Target, the NUDIX-family ADP-ribose pyrophosphatase YjhB from Thermoactinomycetaceae: MKDRGSVILIRGNRVALIKRVRDGMTFYVIPGGRIKEGESPEDATIREAFEELGVTIAIKERVAIIEFNGGLQYYFLGEITGGTFGTGQGKEFTQLDRKRGTFETVWMEIKDLADHDVRPREIADLLLTGSVK

Starting design, a 79-residue minibinder: RRLTEEERDRARAESLAILGRAIAELARRGAGPNRERLRRRALRLREQVLAFPASDDPEVRRNLEIGRRNFDEGIRRLQ

In silico complex, binder last:
Amino acid sequence: MKDRGSVILIRGNRVALIKRVRDGMTFYVIPGGRIKEGESPEDATIREAFEELGVTIAIKERVAIIEFNGGLQYYFLGEITGGTFGTGQGKEFTQLDRKRGTFETVWMEIKDLADHDVRPREIADLLLTGSVK
Amino acid sequence: RRLTEEERDRARAESLAILGRAIAELARRGAGPNRERLRRRALRLREQVLAFPASDDPEVRRNLEIGRRNFDEGIRRLQ
């Protein structure tokens, strides 16, 4: 399945991102991953939040669905309900070998999203307006 | 539970309207060094409006028009 579920987590003036460094390039992504067979977009997003960030979350609302490469990317506003941010360990080494990159959780000031390669840009721009709270 | 095709179309159209409003708002604030990036994004999203399947659902049609108008406004301001 090509569809993905991702979570927007906001704390004060900051949003949770995954920093990636690959082939000398740095970019940031909204945490999330592929929706598995038999899994709802919400459940995939909850699972990926734990795997990537080490947190449990509650979904507050679906913010947007973006079409990309023949699949749908679901973006949910969430709230951390437990766990410890930055302790995720979901990715397997063999999958990371194929991507050849580093992977770090960060809290980025929303005003700074304009200054970084944040993907998808549509969501970064939405956050910059202040309309997602 | 997964959305039906009709529910996905409504949500996609709503999302295009939301993104259009965001781009128009950022354009009104002045994009500075981000002007060309934002303009290219607006053009790409407008293409998604134009390619959107025809729908009899008034909510879908309204949201697509909101998106289109706002993408056009953003493109104009960001020239």

The site on the target spans a strand surface, with A64, I65, E67 and L72, and a neighbouring helical region running from L113 to T129. Binder helix 1 lies across both, and helix 2 faces the charged target residues R121, E122 and D125. The binder's N-terminal loop reaches toward target M1 and K36. Every structure and binding effect described here is computed, and none has been measured. Each mutant is made from, and compared with, the best design so far, called the current lead, which at first is the starting design.

With R29D, predicted binding is weaker. Binder R29, on helix 1, hydrogen bonds to the backbone of target L128 and T129 and rests against T129. Aspartate keeps no stable contact with the target. It is much shorter than arginine and cannot donate a hydrogen bond to a backbone carbonyl, which probably accounts for the loss.

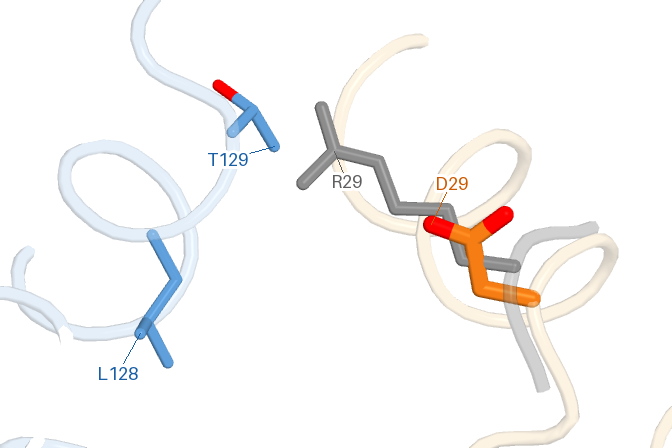
Binder R29D beside target L128 and T129, with the old side chain in gray, the new one in orange and target residues in blue. In every panel, a dashed line is a polar contact in that particular model; only those that persist from model to model count as bonds in the text.

L45F comes out far behind in the prediction. Binder L45, on helix 2, lies against target E122, and phenylalanine touches the same residue, so the contacts do not explain the drop. A rigid aromatic ring may be too bulky for the space that leucine occupies.

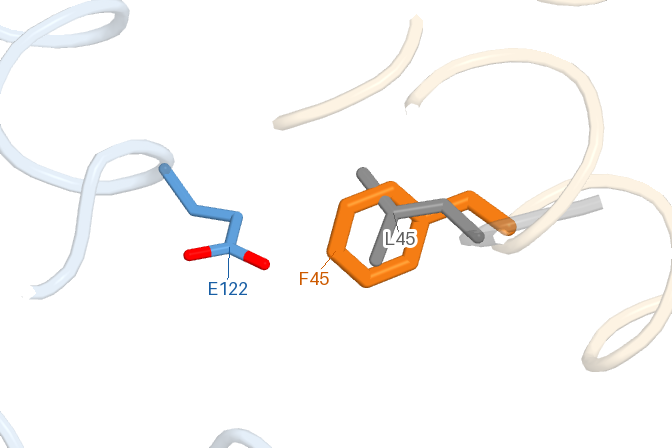
Binder L45F with target E122.

E25Q leaves predicted affinity about the same, and the current lead keeps E25. This helix 1 glutamate sits against target T129. Glutamine preserves that contact and adds a hydrogen bond to the T129 backbone. The negative charge therefore seems dispensable, and the new bond brings no clear benefit, perhaps because it only replaces one made with water.

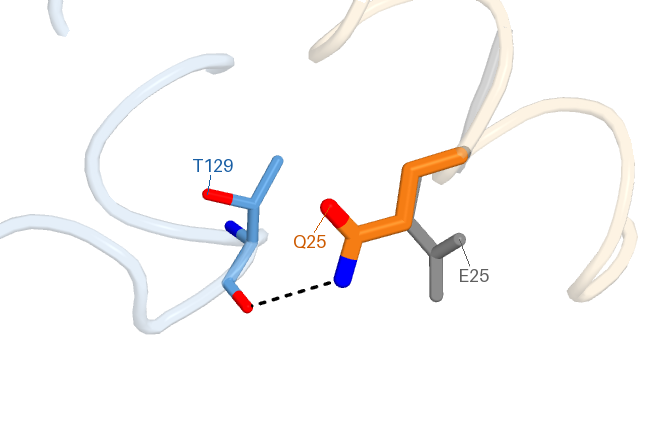
Binder E25Q next to target T129.

R29L is predicted to be harmful. Leucine gives up the arginine's hydrogen bonds to the backbone of target L128 and T129 and finds no lasting contact of its own. Farther along the interface, binder R8 also loses touch with target L72. Since a neutral side chain falls short too, the aspartate's negative charge is unlikely to be the whole reason for the R29D result.

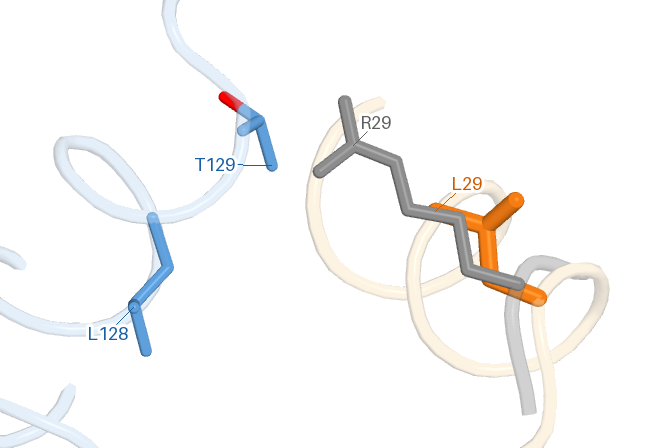
Binder R29L with target L128 and T129.

E25R makes the design much less likely to bind, by the model. Where glutamate leans on target T129, there are no new contacts to compare, because the mutant cannot be placed on the target with any certainty. Glutamine is tolerated here, so losing the negative charge is probably not the cause. Arginine's length, or a positive charge one helical turn from binder R29, is a more plausible problem.

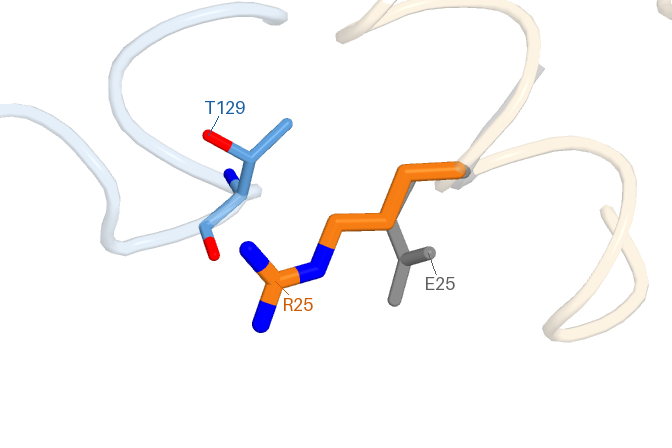
Binder E25R and target T129.

Predicted affinity decreases with R29H. The contacts that arginine makes with target L128 and T129 disappear, and histidine settles on no target residue. Its ring can donate a hydrogen bond, but it sits much closer to the binder's main chain and probably cannot reach the same backbone groups.

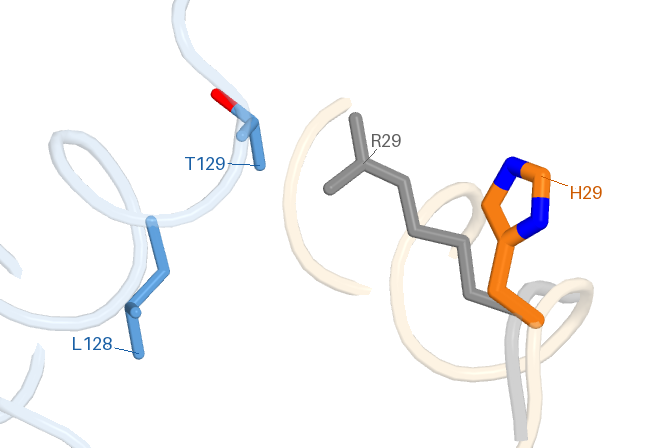
Binder R29H beside target L128 and T129.

R41K comes out behind the current lead in the prediction. Binder R41, on helix 2, lies against target R121 and E122 and forms a salt bridge with E122. Lysine retains both the salt bridge and the packing with E122, but no longer touches R121. With the charge unchanged, this suggests that the fit against R121 matters at this position.

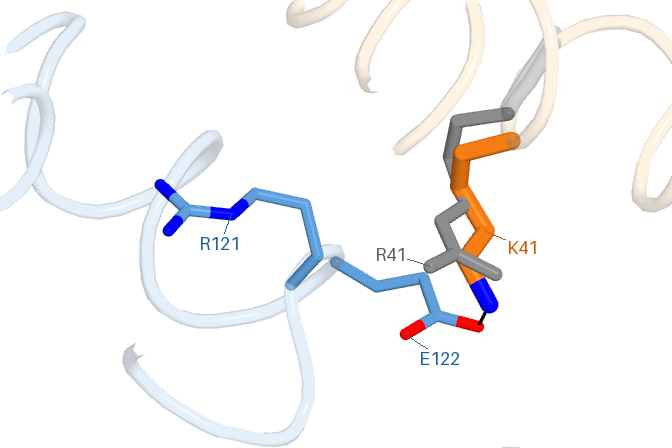
Binder R41K with target R121 and E122.

For A11S, predicted binding is much weaker. Binder A11, on helix 1, sets its methyl group against target I65. Serine still touches I65 and even gains a hydrogen bond to target R62, so no lost contact explains the result. One possibility is that stripping water from a hydroxyl beside the nonpolar I65 costs more than the new bond returns.

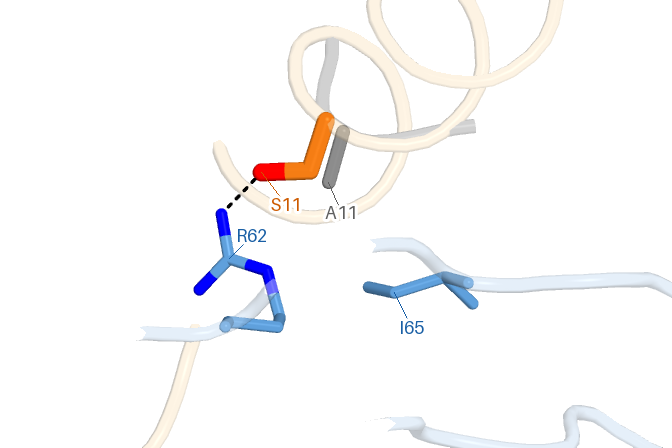
Binder A11S with target R62 and I65.

The R2K mutant is less likely to bind, by the model. In the binder's N-terminal loop, R2 touches target M1 and hydrogen bonds to the backbone of target K36. Lysine holds on to neither. Positive charge alone appears insufficient to keep these contacts, which may depend on arginine's longer reach and broad guanidinium group.

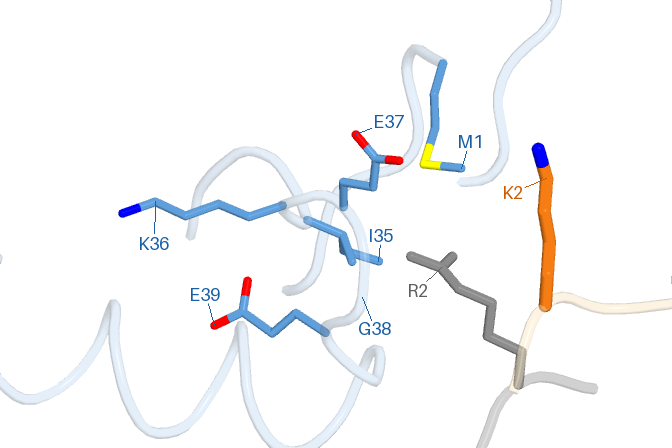
Binder R2K with target M1 and the stretch from I35 to E39.

R29A lowers predicted affinity. Cutting the side chain back to a methyl group removes the hydrogen bonds to target L128 and T129, along with the packing against T129. Alanine suits a helix and is unlikely to clash, so the simplest reading is that arginine itself contributes. Aspartate, leucine, histidine and alanine all lose the same contacts, and all fall behind.

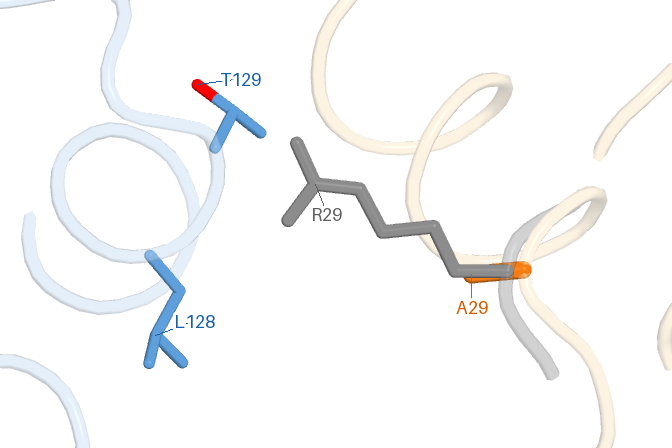
Binder R29A next to target L128 and T129.

I18V is predicted to be helpful, and the mutant becomes the current lead. Binder position 18, on helix 1, meets target L126 whether it holds isoleucine or valine, so the contacts leave the gain unexplained. Valine keeps the branched, nonpolar character with one carbon fewer, which may let the helix sit more comfortably against the target.

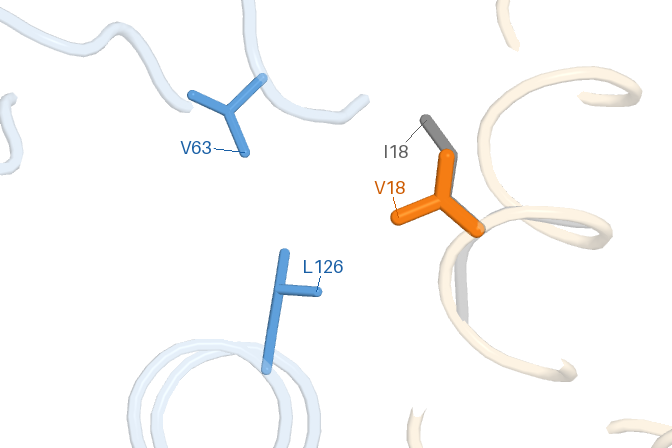
Binder I18V with target V63 and L126.

Predicted affinity increases with N34R, which joins I18V in the current lead. Binder N34, in the loop between helices 1 and 2, only grazes target A114. Arginine lies against A114, hydrogen bonds to its backbone and forms a salt bridge with target D115. A long, positive side chain suits this acidic edge of the site, and the extra foothold probably explains the gain. Nearby, binder R41 trades its salt bridge with target E122 for one with D125, and its charge now sits close to the positive target R121.

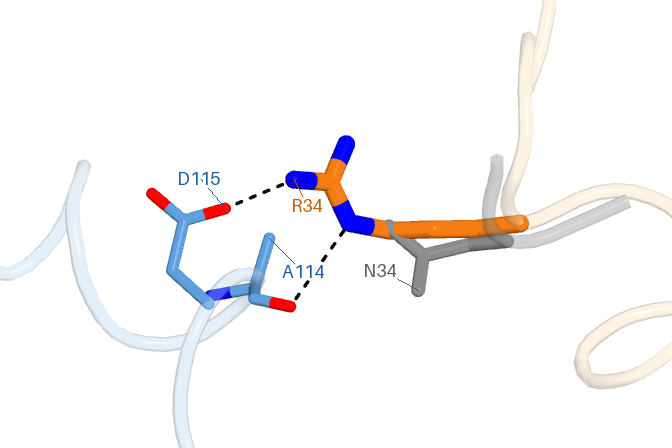
Binder N34R beside target A114 and D115.

S15L is predicted to be very harmful and is not kept. Binder S15, on helix 1, fits against target A64 and I65 and hydrogen bonds to the I65 backbone. With leucine, the model finds no reliable arrangement of the complex. Leucine lacks the hydroxyl needed for that bond, and its bulk probably cannot be accommodated where the helix runs so close to the strand.

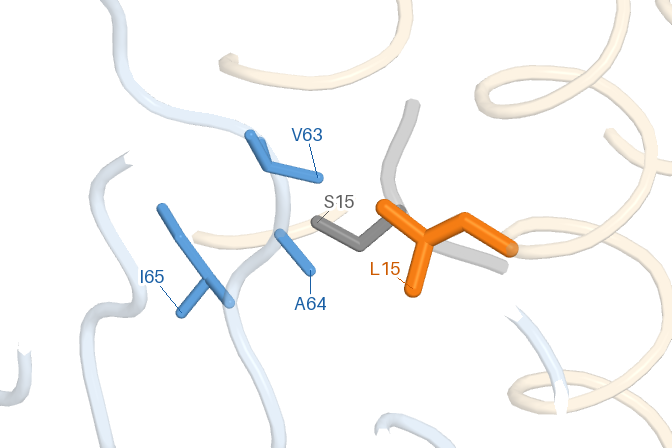
Binder S15L with target V63, A64 and I65.

With R41L, predicted binding is much stronger, and the current lead becomes I18V+N34R+R41L. Before the mutation, binder R41 forms a salt bridge with target D125 but also holds its positive charge near target R121. Leucine gives up the salt bridge and removes the like-charge pairing while staying in contact with both R121 and E122. Elsewhere, binder R12 gains packing against target I65 and binder R37 against target R121, while binder S15 and E25 lose their packing against target I65 and T129, respectively.

The likely lesson is that this position benefits from covering the nonpolar stems of R121 and E122 without adding positive charge. That also fits R41K, tested on the starting design, which keeps the charge and loses the R121 contact.

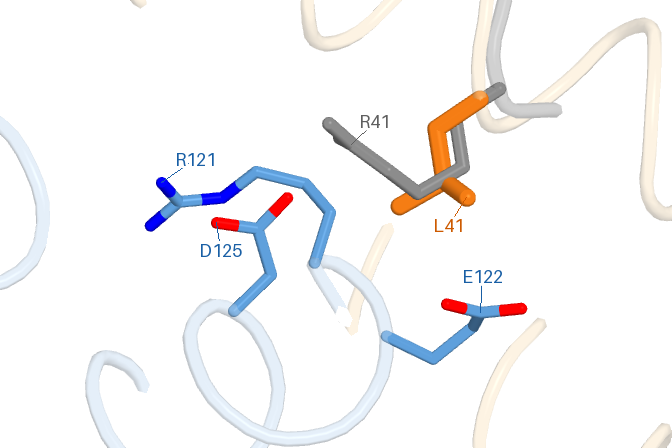
Binder R41L with target R121, E122 and D125.

L19F comes out about level in the prediction, so L19 stays. On helix 1, the binder's leucine touches target E122, whereas phenylalanine also reaches target A64, I66 and I123. Binder L3 and E25 regain contact with target Y74 and T129, respectively. There is evidently room for the ring, but the broader contact brings no clear predicted gain, for reasons the contacts do not reveal.

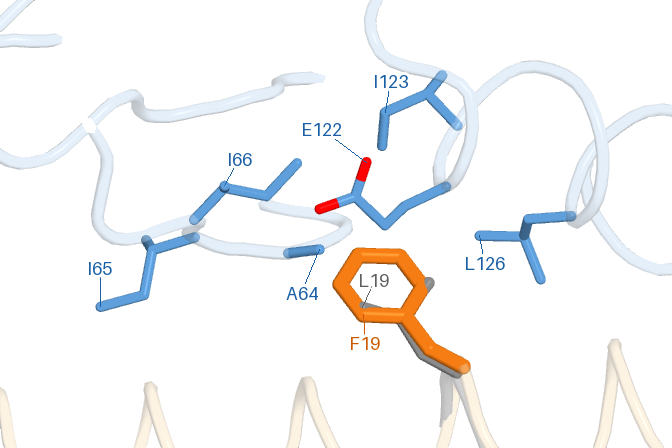
Binder L19F among target A64, I65, I66, E122, I123 and L126.

R2M is predicted to be harmless but no real help, and it is not carried forward. In the current lead, binder R2 touches target M1 and no longer shows its earlier hydrogen bond to K36. Methionine lies against target S40 instead, and binder Q48 gains a hydrogen bond to the backbone of target E67. These contacts may compensate for leaving M1, whereas lysine finds no substitute, although the two mutations are tested on different leads.

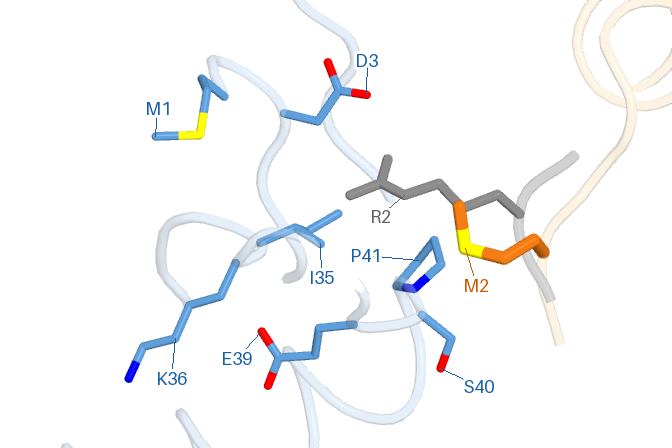
Binder R2M with target M1, D3, I35, K36, E39, S40 and P41.

The best design overall is I18V+N34R+R41L, which comes out far ahead of the starting design in the prediction and has a confidently modelled interface.

Its sequence: RRLTEEERDRARAESLAVLGRAIAELARRGAGPRRERLRRLALRLREQVLAFPASDDPEVRRNLEIGRRNFDEGIRRLQ

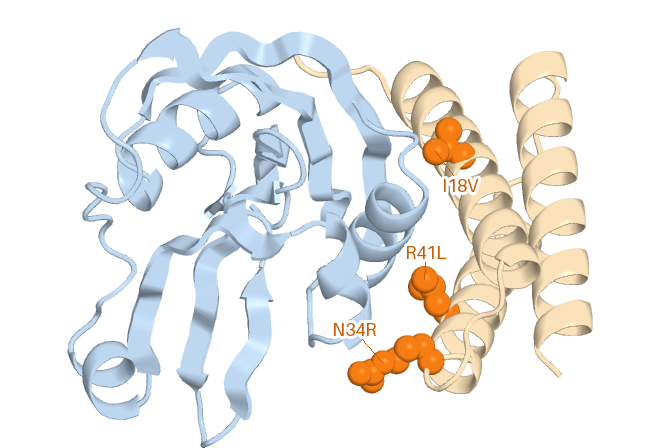
The whole final complex, with the target in pale blue, the binder in pale orange and the side chains changed by I18V+N34R+R41L as orange spheres.

Against this target, the predictions favor small side chains where binder helix 1 crosses the strands: alanine at 11 against target I65, and serine at 15 bonding to the I65 backbone. Beside them, binder R8 and R12 cover target L72, and R12 pairs with target E67, though neither is tested by mutation. Toward the target's helix, the binder presents a nonpolar face of V18, L19, A22 and L26, with valine preferred over isoleucine at 18 and phenylalanine tolerated at 19.

At the edge of the site, the predictions favor arginine at binder position 29, reaching the backbone of target L128 and T129, and at 34, reaching target A114 and D115. On helix 2 they favor leucine at 41, against target R121 and E122, and at 45, against E122, even though these partners are charged. In the final design, binder R44 supplies the salt bridge to E122.

The changes to avoid in the binder, by the model, are serine at 11, leucine at 15, arginine at 25, phenylalanine at 45, lysine at 2, a shorter side chain at 29 and a positive charge at 41. An added hydrogen bond or a broader contact does not by itself raise predicted affinity, which seems to depend more on each side chain having the size and charge that its patch of the target can accept.